Designing a minibinder against a protease inhibitor I9 family protein

A leucine in a surface loop was the landmark of this site, with three aromatic side chains and an aspartate from the starting binder gathered around it. The target was a protease inhibitor I9 family protein from a Chloroflexota bacterium, possibly a single domain of it, and the binder was a helical miniprotein of 80 residues.

Target sequence: MEILDELRVRLEKNPSATVNLIVRTQDDPRNHAAHLESRGITIRHTYSLISGIAIQAAASDALALAREPWVISMEEDKVVHTL

Starting binder sequence: SAFARFLSRILDFARPFEAVLSRFVRRYANGEMSAEQALDRMERFFERRLRRSRSPEYREDYRLLLAMVDDEKEELAAQQ

Predicted complex (target, then binder):
Amino acid sequence: MEILDELRVRLEKNPSATVNLIVRTQDDPRNHAAHLESRGITIRHTYSLISGIAIQAAASDALALAREPWVISMEEDKVVHTL
Amino acid sequence: SAFARFLSRILDFARPFEAVLSRFVRRYANGEMSAEQALDRMERFFERRLRRSRSPEYREDYRLLLAMVDDEKEELAAQQ
Repeated sequence: MEILDELRVRLEKNPSATVNLIVRTQDDPRNHAAHLESRGITIRHTYSLISGIAIQAAASDALALAREPWVISMEEDKVVHTL
Repeated sequence: SAFARFLSRILDFARPFEAVLSRFVRRYANGEMSAEQALDRMERFFERRLRRSRSPEYREDYRLLLAMVDDEKEELAAQQ
């Protein structure tokens, strides 16, 4: 699983902070919607051409996702224009 | 280089368009295009796809790809 060191450190330092991320998936992202919802993670958008999901989650929940075998990478969602 | 990492990233995100994007990447690698010119070609390609798309579900994909191109254009401009 790939994540920039700066993002990972920020997530670790602020586990309760809400973050907007793009999660790239190994397969069809729609296969993982139920899993994400079961963890209380908001799905903002499921991409159709890109194997990815835009999510809003607590940083601790995002770090837990990094351990899932279907997660390829995580990065900040700059399309949302947060700071 | 940072631009080389961007090229790898955009090709990975935009796998359905790998053939088109690879032409831009190859011309850059061969010295036929600058990084700025390659980004302009990618931007025009995705803008055309967004404008011509009749599938609402693809619009956000194109917007994400355009945002990635825009971010890299800003990074290159900041290096000058």

All structures and binding changes described here came from a model's predictions of each variant's interface, and none was measured.

That leucine, L49, lay in a target loop with Y47, S48 and I50. Helix 4 of the binder ran along this loop and reached the target's H45, while binder F17 met L49 from a loop of its own. On binder helix 1, R9 and D12 formed salt bridges with target E75 and R24, respectively, and F13 rested against R24 and I50. Each candidate was made from the best design so far, called the reference, and compared with it.

1. D61E lengthened a helix 4 aspartate that lay against target Y47, S48 and L49 and hydrogen-bonded to the backbone of S48, L49 and I50. The variant's predicted grip on the target loosened greatly, and the starting design remained the reference. The model could not place this candidate reliably. Since the charge was conserved, the likely problem was geometry: backbone groups have little freedom to follow a carboxylate moved by an extra methylene.

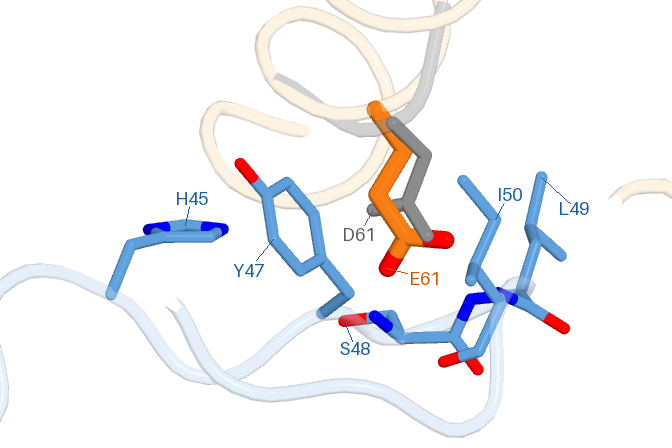
D61E laid onto the earlier design's pose near target Y47, S48, L49 and I50, with the old side chain gray, the new one orange and target residues blue. Only one of the repeated predictions is pictured each time, with dashes for its possible hydrogen bonds; the text follows the consensus of the predictions, so the two can differ.

2. E57M and L64A changed two helix 4 residues: E57 touched target S48 and shared a backbone hydrogen bond with it, and L64 leaned on Y47 and I50. By the model's reckoning, the variant was a far weaker binder than the reference, and it was discarded. No dependable bound structure emerged. Alanine may have left a hydrophobic gap, but its effect could not be separated from that of the methionine.

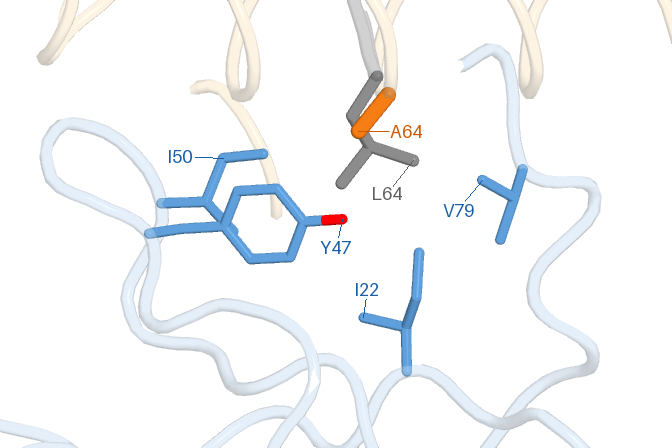
L64A with target I22, Y47, I50 and V79.

3. Y58S removed a helix 4 ring that covered target S48 and L49. Predicted affinity turned out lower, so the tyrosine stayed. Serine only grazed those two residues, and binder E57 lost its backbone hydrogen bond to S48, although binder D61 gained a hydrogen bond to that same serine. The new bond apparently could not make up for the lost bond and the ring's broad packing surface.

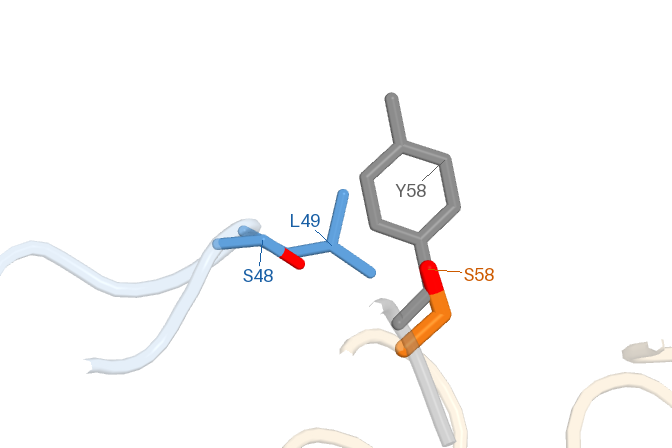
Y58S beside target S48 and L49.

4. L64V and L65V shortened adjacent helix 4 leucines, both in contact with target I50 and the first also with Y47. When introduced into this binder, the pair severely impaired modelled binding and was dropped. The arrangement of the complex became uncertain. Valine is hydrophobic too, but it reaches less far and its beta branching suits a helix less well, either of which might have mattered at either position.

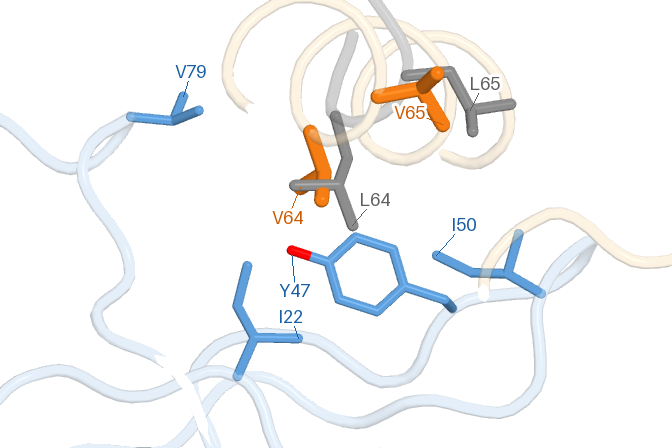
L64V and L65V with target I22, Y47, I50 and V79.

5. F13G stripped away the helix 1 ring that met target R24 and I50, while L64F enlarged the residue facing Y47 and I50. Given both mutations, the binder was expected to bind far worse, and neither was kept. The model settled on no clear binding mode. Lost packing or a more flexible helix at glycine, and crowding at phenylalanine, were all plausible causes.

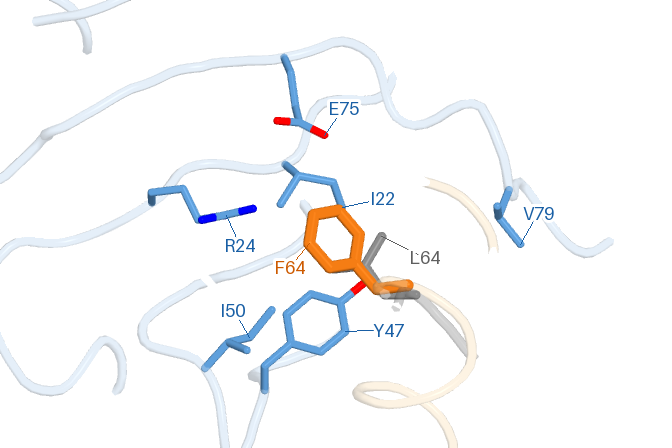
L64F among target residues including Y47, I50 and V79.

6. F13V reduced the side chain against target R24 and I50, and D61E again extended the aspartate bonded to the target loop's backbone. The computed grip slackened sharply, leaving the reference in place. There was no trustworthy structure to inspect. Because D61E had caused a large loss by itself, this candidate said little about valine at binder position 13.

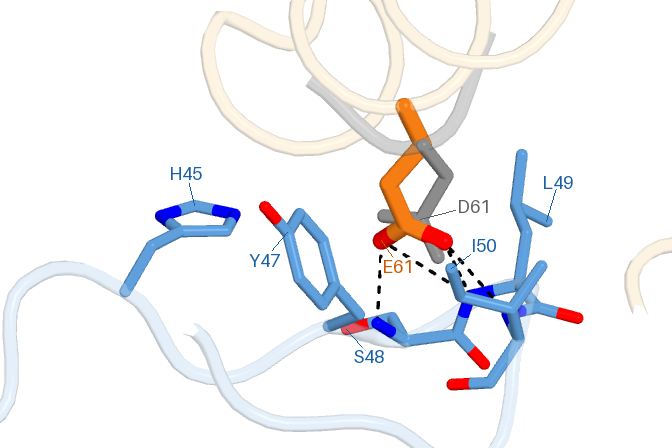
D61E facing target H45, Y47, S48, L49 and I50.

7. E60I put a branched hydrophobic residue in place of the helix 4 glutamate lying along target H45 and Y47. The model judged this variant a weaker binder than the reference, and it was set aside. Isoleucine touched the same two residues, but binder E57 lost its backbone hydrogen bond to target S48. A small shift in how the helix sat may have been responsible, so the effects of a mutation were worth tracing beyond its own contacts.

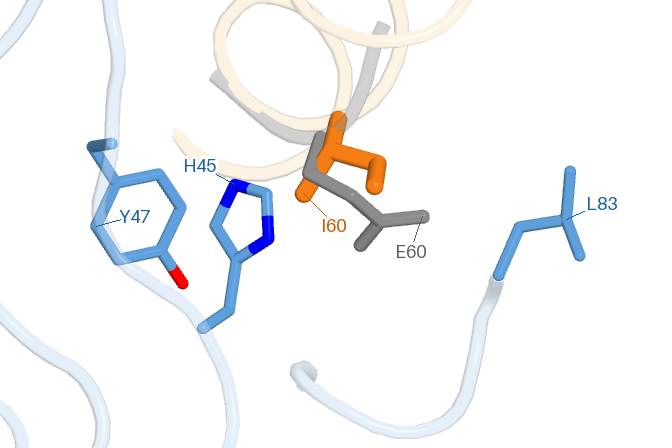
E60I near target H45, Y47 and L83.

8. F13Q exchanged the ring resting on target R24 and I50 for a polar amide. Computed affinity came out much lower, and the mutation was rejected. The binder could no longer be positioned with confidence. As a single mutation, this isolated the importance of binder position 13, where glutamine probably offered too little flat, nonpolar surface to the isoleucine and the long arginine side chain.

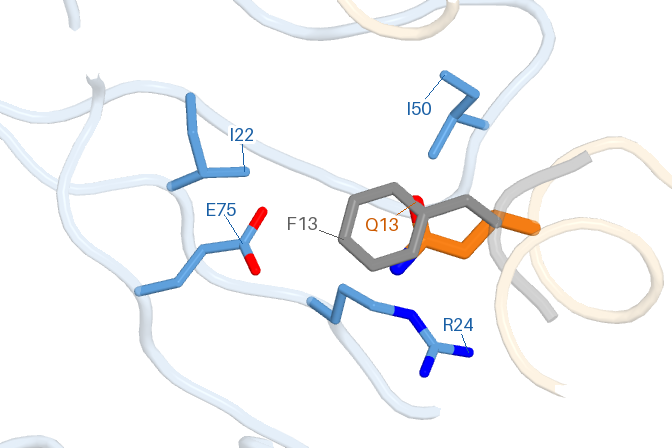
F13Q with target I22, R24, I50 and E75.

9. F17M and Y58N replaced two of the binder's rings around target L49, one in a loop and the other on helix 4, where it also touched S48. Together they greatly weakened predicted binding, and the reference stood. No reliable complex was obtained. Thinning the aromatic cover over L49 was a reasonable explanation, consistent with Y58S, although the share due to F17M remained unknown.

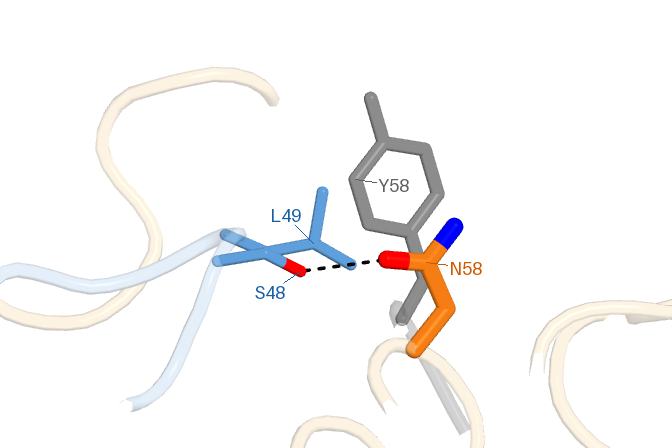
Y58N next to target S48 and L49.

10. Y58D introduced a charge where tyrosine met target S48 and L49, and L64H introduced a polar ring where leucine met Y47 and I50. With these mutations, the binder was predicted to bind much worse, so neither went forward. Its position on the target was unresolved. Both mutations put polar groups against largely nonpolar surface, where the cost of shedding water may have gone unrepaid.

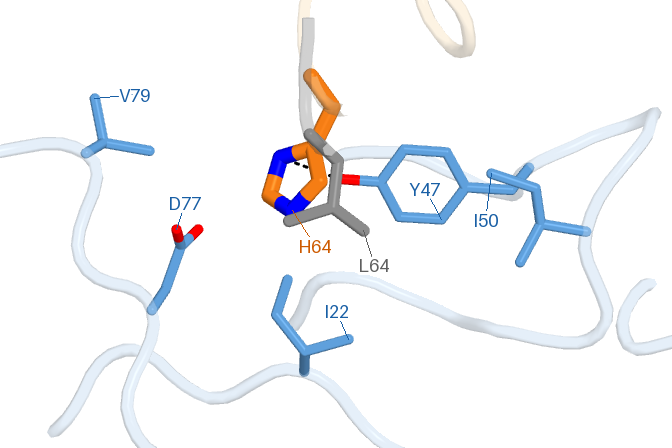
L64H with target I22, Y47, I50, D77 and V79.

11. F13W enlarged the helix 1 ring that lay on target R24 and I50. The variant's modelled grip tightened, and it became the new reference. Tryptophan kept the contact with R24 and reached target I22 and E75. Contact with I50 was not evident in this comparison, though it appeared in later models of W13. The larger indole probably spanned more of the target's strand surface than a phenyl ring could.

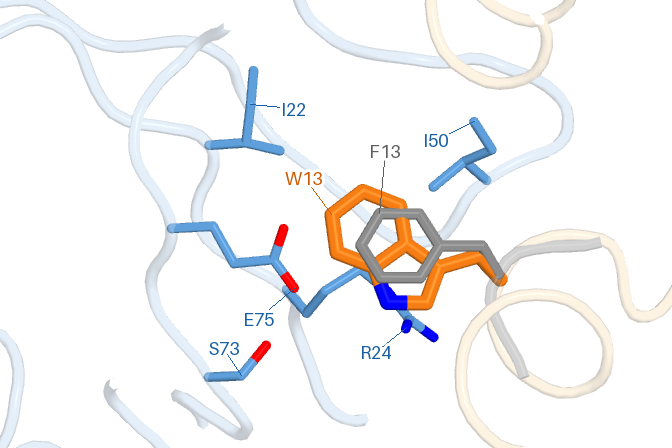
F13W with target I22, R24, I50, S73 and E75.

12. R9K altered the helix 1 arginine that both lay against target E75 and formed a salt bridge with it, while R63H altered a helix 4 residue with no persistent target contact. By the model's estimate, this was a stronger binder than the reference, and both mutations were carried forward alongside W13. Lysine retained the salt bridge without the additional packing, and histidine made no lasting contact either. The contacts did not explain the gain, and neither mutation could be credited alone.

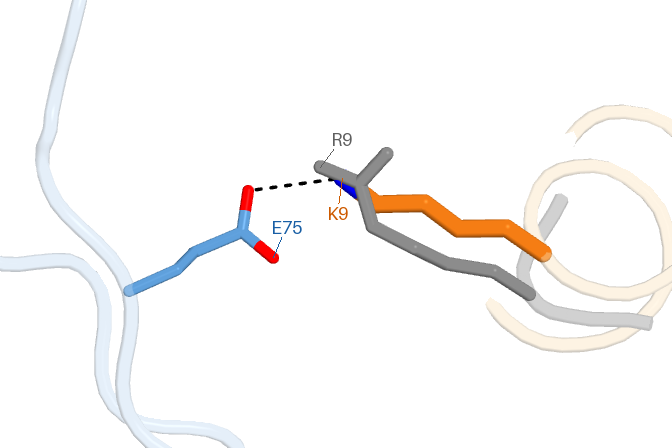
R9K opposite target E75.

13. W13M substituted a flexible chain for the indole, which in the current reference touched target I22, R24, I50 and E75. Predicted affinity fell a long way, and tryptophan was retained. Methionine held on to R24 alone. Hydrophobic character by itself seemed insufficient on a patch that a broad, rigid ring had covered.

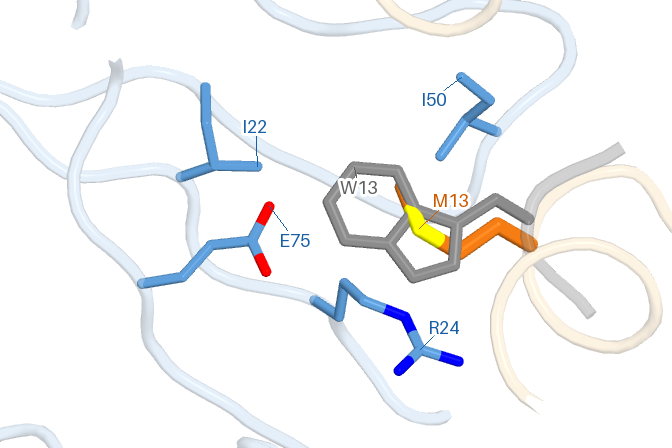
W13M beside target I22, R24, I50 and E75.

14. D12E lengthened the helix 1 acid paired with target R24, and W13M again removed the indole spanning I22, R24, I50 and E75. In this binder, the combination badly impaired computed binding and was not adopted. Glutamate preserved the salt bridge and added packing against R24, while methionine reached R24 and I50. The missing indole could have accounted for the loss, and D12E did not rescue it.

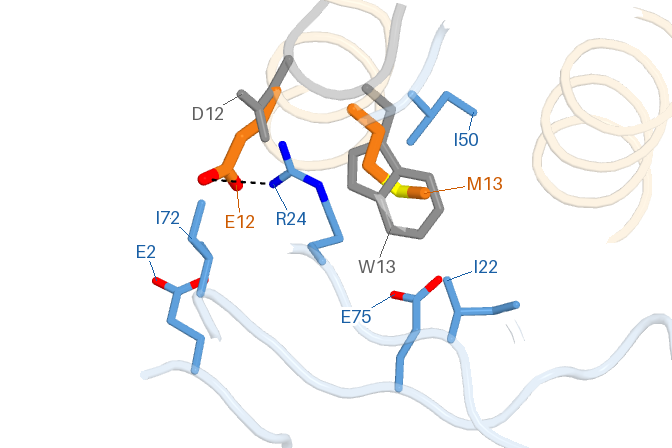
W13M and D12E with target residues including I22, R24, I50 and E75.

15. W13I placed a compact, branched side chain where tryptophan contacted target I22, R24, I50 and E75. A binder given this mutation was expected to bind far less well, and the reference was unchanged. Isoleucine touched R24 and I50 but missed I22 and E75. As with methionine, an aliphatic residue appeared unable to cover the whole patch.

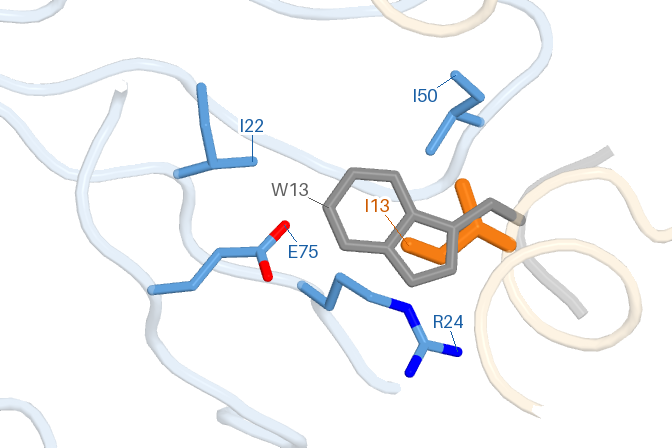
W13I facing target I22, R24, I50 and E75.

16. E60D shortened the helix 4 glutamate beside target H45 and Y47 while preserving its charge. The predicted grip loosened, so glutamate stayed. Aspartate maintained both contacts and even added a hydrogen bond to H45, leaving the loss without an obvious structural cause. Taken with E60I, the result hinted that glutamate's length or its greater preference for helices mattered here.

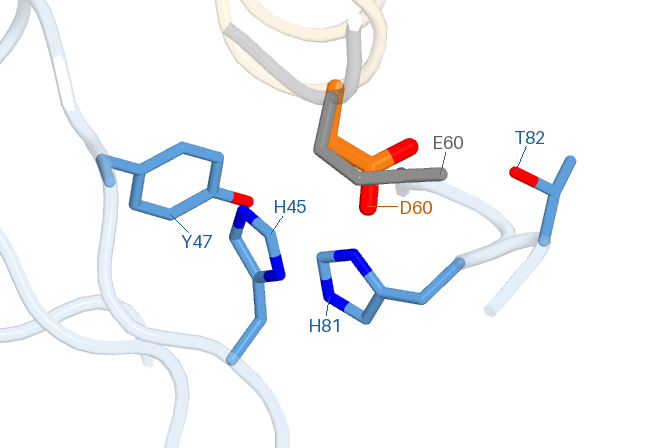
E60D near target H45, Y47, H81 and T82.

17. E60D, at the contact with target H45 and Y47, was combined with Y62D, which replaced a helix 4 ring resting on L49. The model rated the variant a much weaker binder than the reference, and it was discarded. Binder D60 again hydrogen-bonded to H45 and binder D61 gained packing against I50, but D62 scarcely reached L49. The loss exceeded that from E60D alone, suggesting an added cost for trading aromatic cover of the leucine for a short, charged side chain.

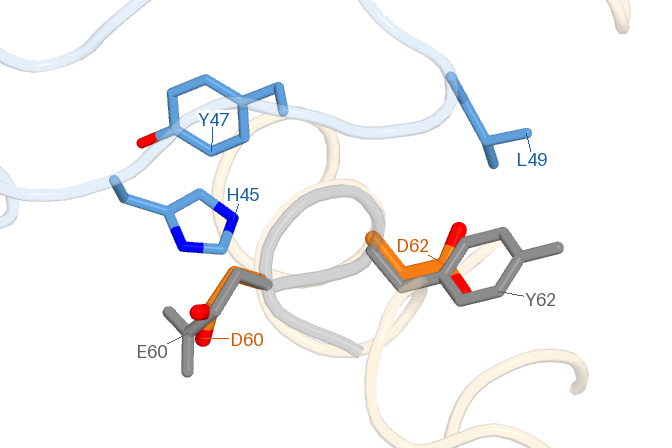
E60D and Y62D with target H45, Y47 and L49.

18. W13L replaced the indole over target I22, R24, I50 and E75, and E60S trimmed the glutamate against H45 and Y47. Modelled affinity proved far lower, and neither mutation was kept. Serine still touched both of its partners, whereas leucine retained only R24 and I50. This resembled the other aliphatic replacements of W13, although serine could also have contributed.

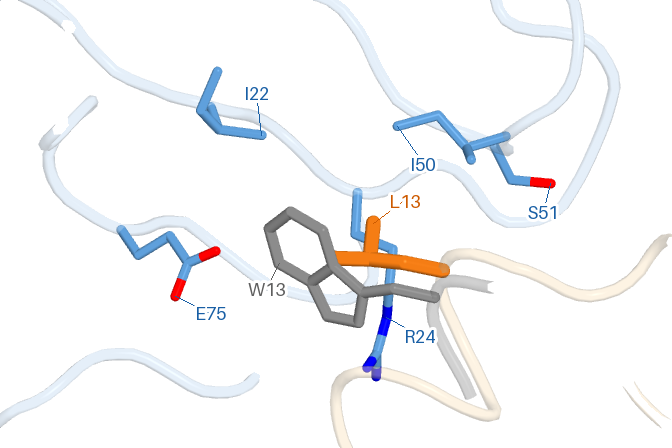
W13L with target I22, R24, I50, S51 and E75.

The best design overall was candidate 12, carrying R9K, F13W and R63H. It was predicted to bind far better than the starting design, and its interface was modelled with confidence.

Final binder sequence: SAFARFLSKILDWARPFEAVLSRFVRRYANGEMSAEQALDRMERFFERRLRRSRSPEYREDYHLLLAMVDDEKEELAAQQ

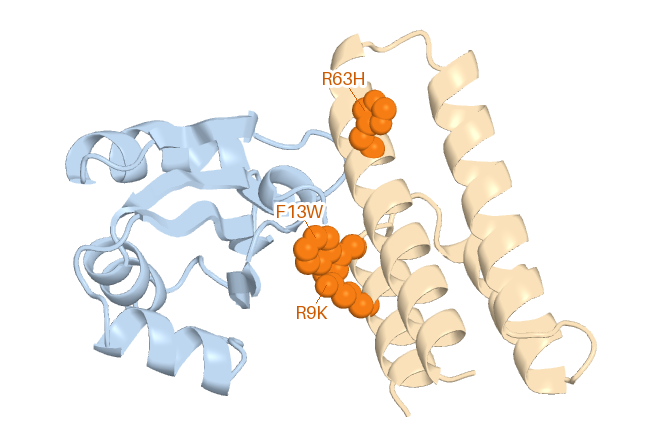
The whole final complex, with the target pale blue, the binder pale orange and the side chains that differ from the start shown as orange spheres.

At the target loop, the predictions favored an aspartate at binder position 61, hydrogen-bonded to the backbone of S48, L49 and I50 and surrounded by substantial nonpolar side chains. Binder F17, Y58 and Y62 enclosed target L49, while binder L64 and L65 covered I50, with L64 also meeting Y47. Among these packing residues, the evidence was clearest for the two tyrosines, since the others changed only in pairs that could not be disentangled. Glutamate was the preferred residue of those tried at binder position 60, against target H45 and Y47.

On the target's strands, the predictions favored tryptophan at binder position 13, spread across I22, R24 and E75 and extending to I50. Beside it, the best design kept a positive residue at position 9 for target E75 and an acid at position 12 for target R24. It also left binder R15 close to the like-charged R24, a feature that no candidate tested. The changes to avoid, by these predictions, were a smaller aliphatic or polar residue at position 13, a longer acid at 61, and small or charged replacements for the rings around target L49. Neither conserving a charge nor adding a hydrogen bond guaranteed that predicted binding would hold when a side chain's size and shape changed.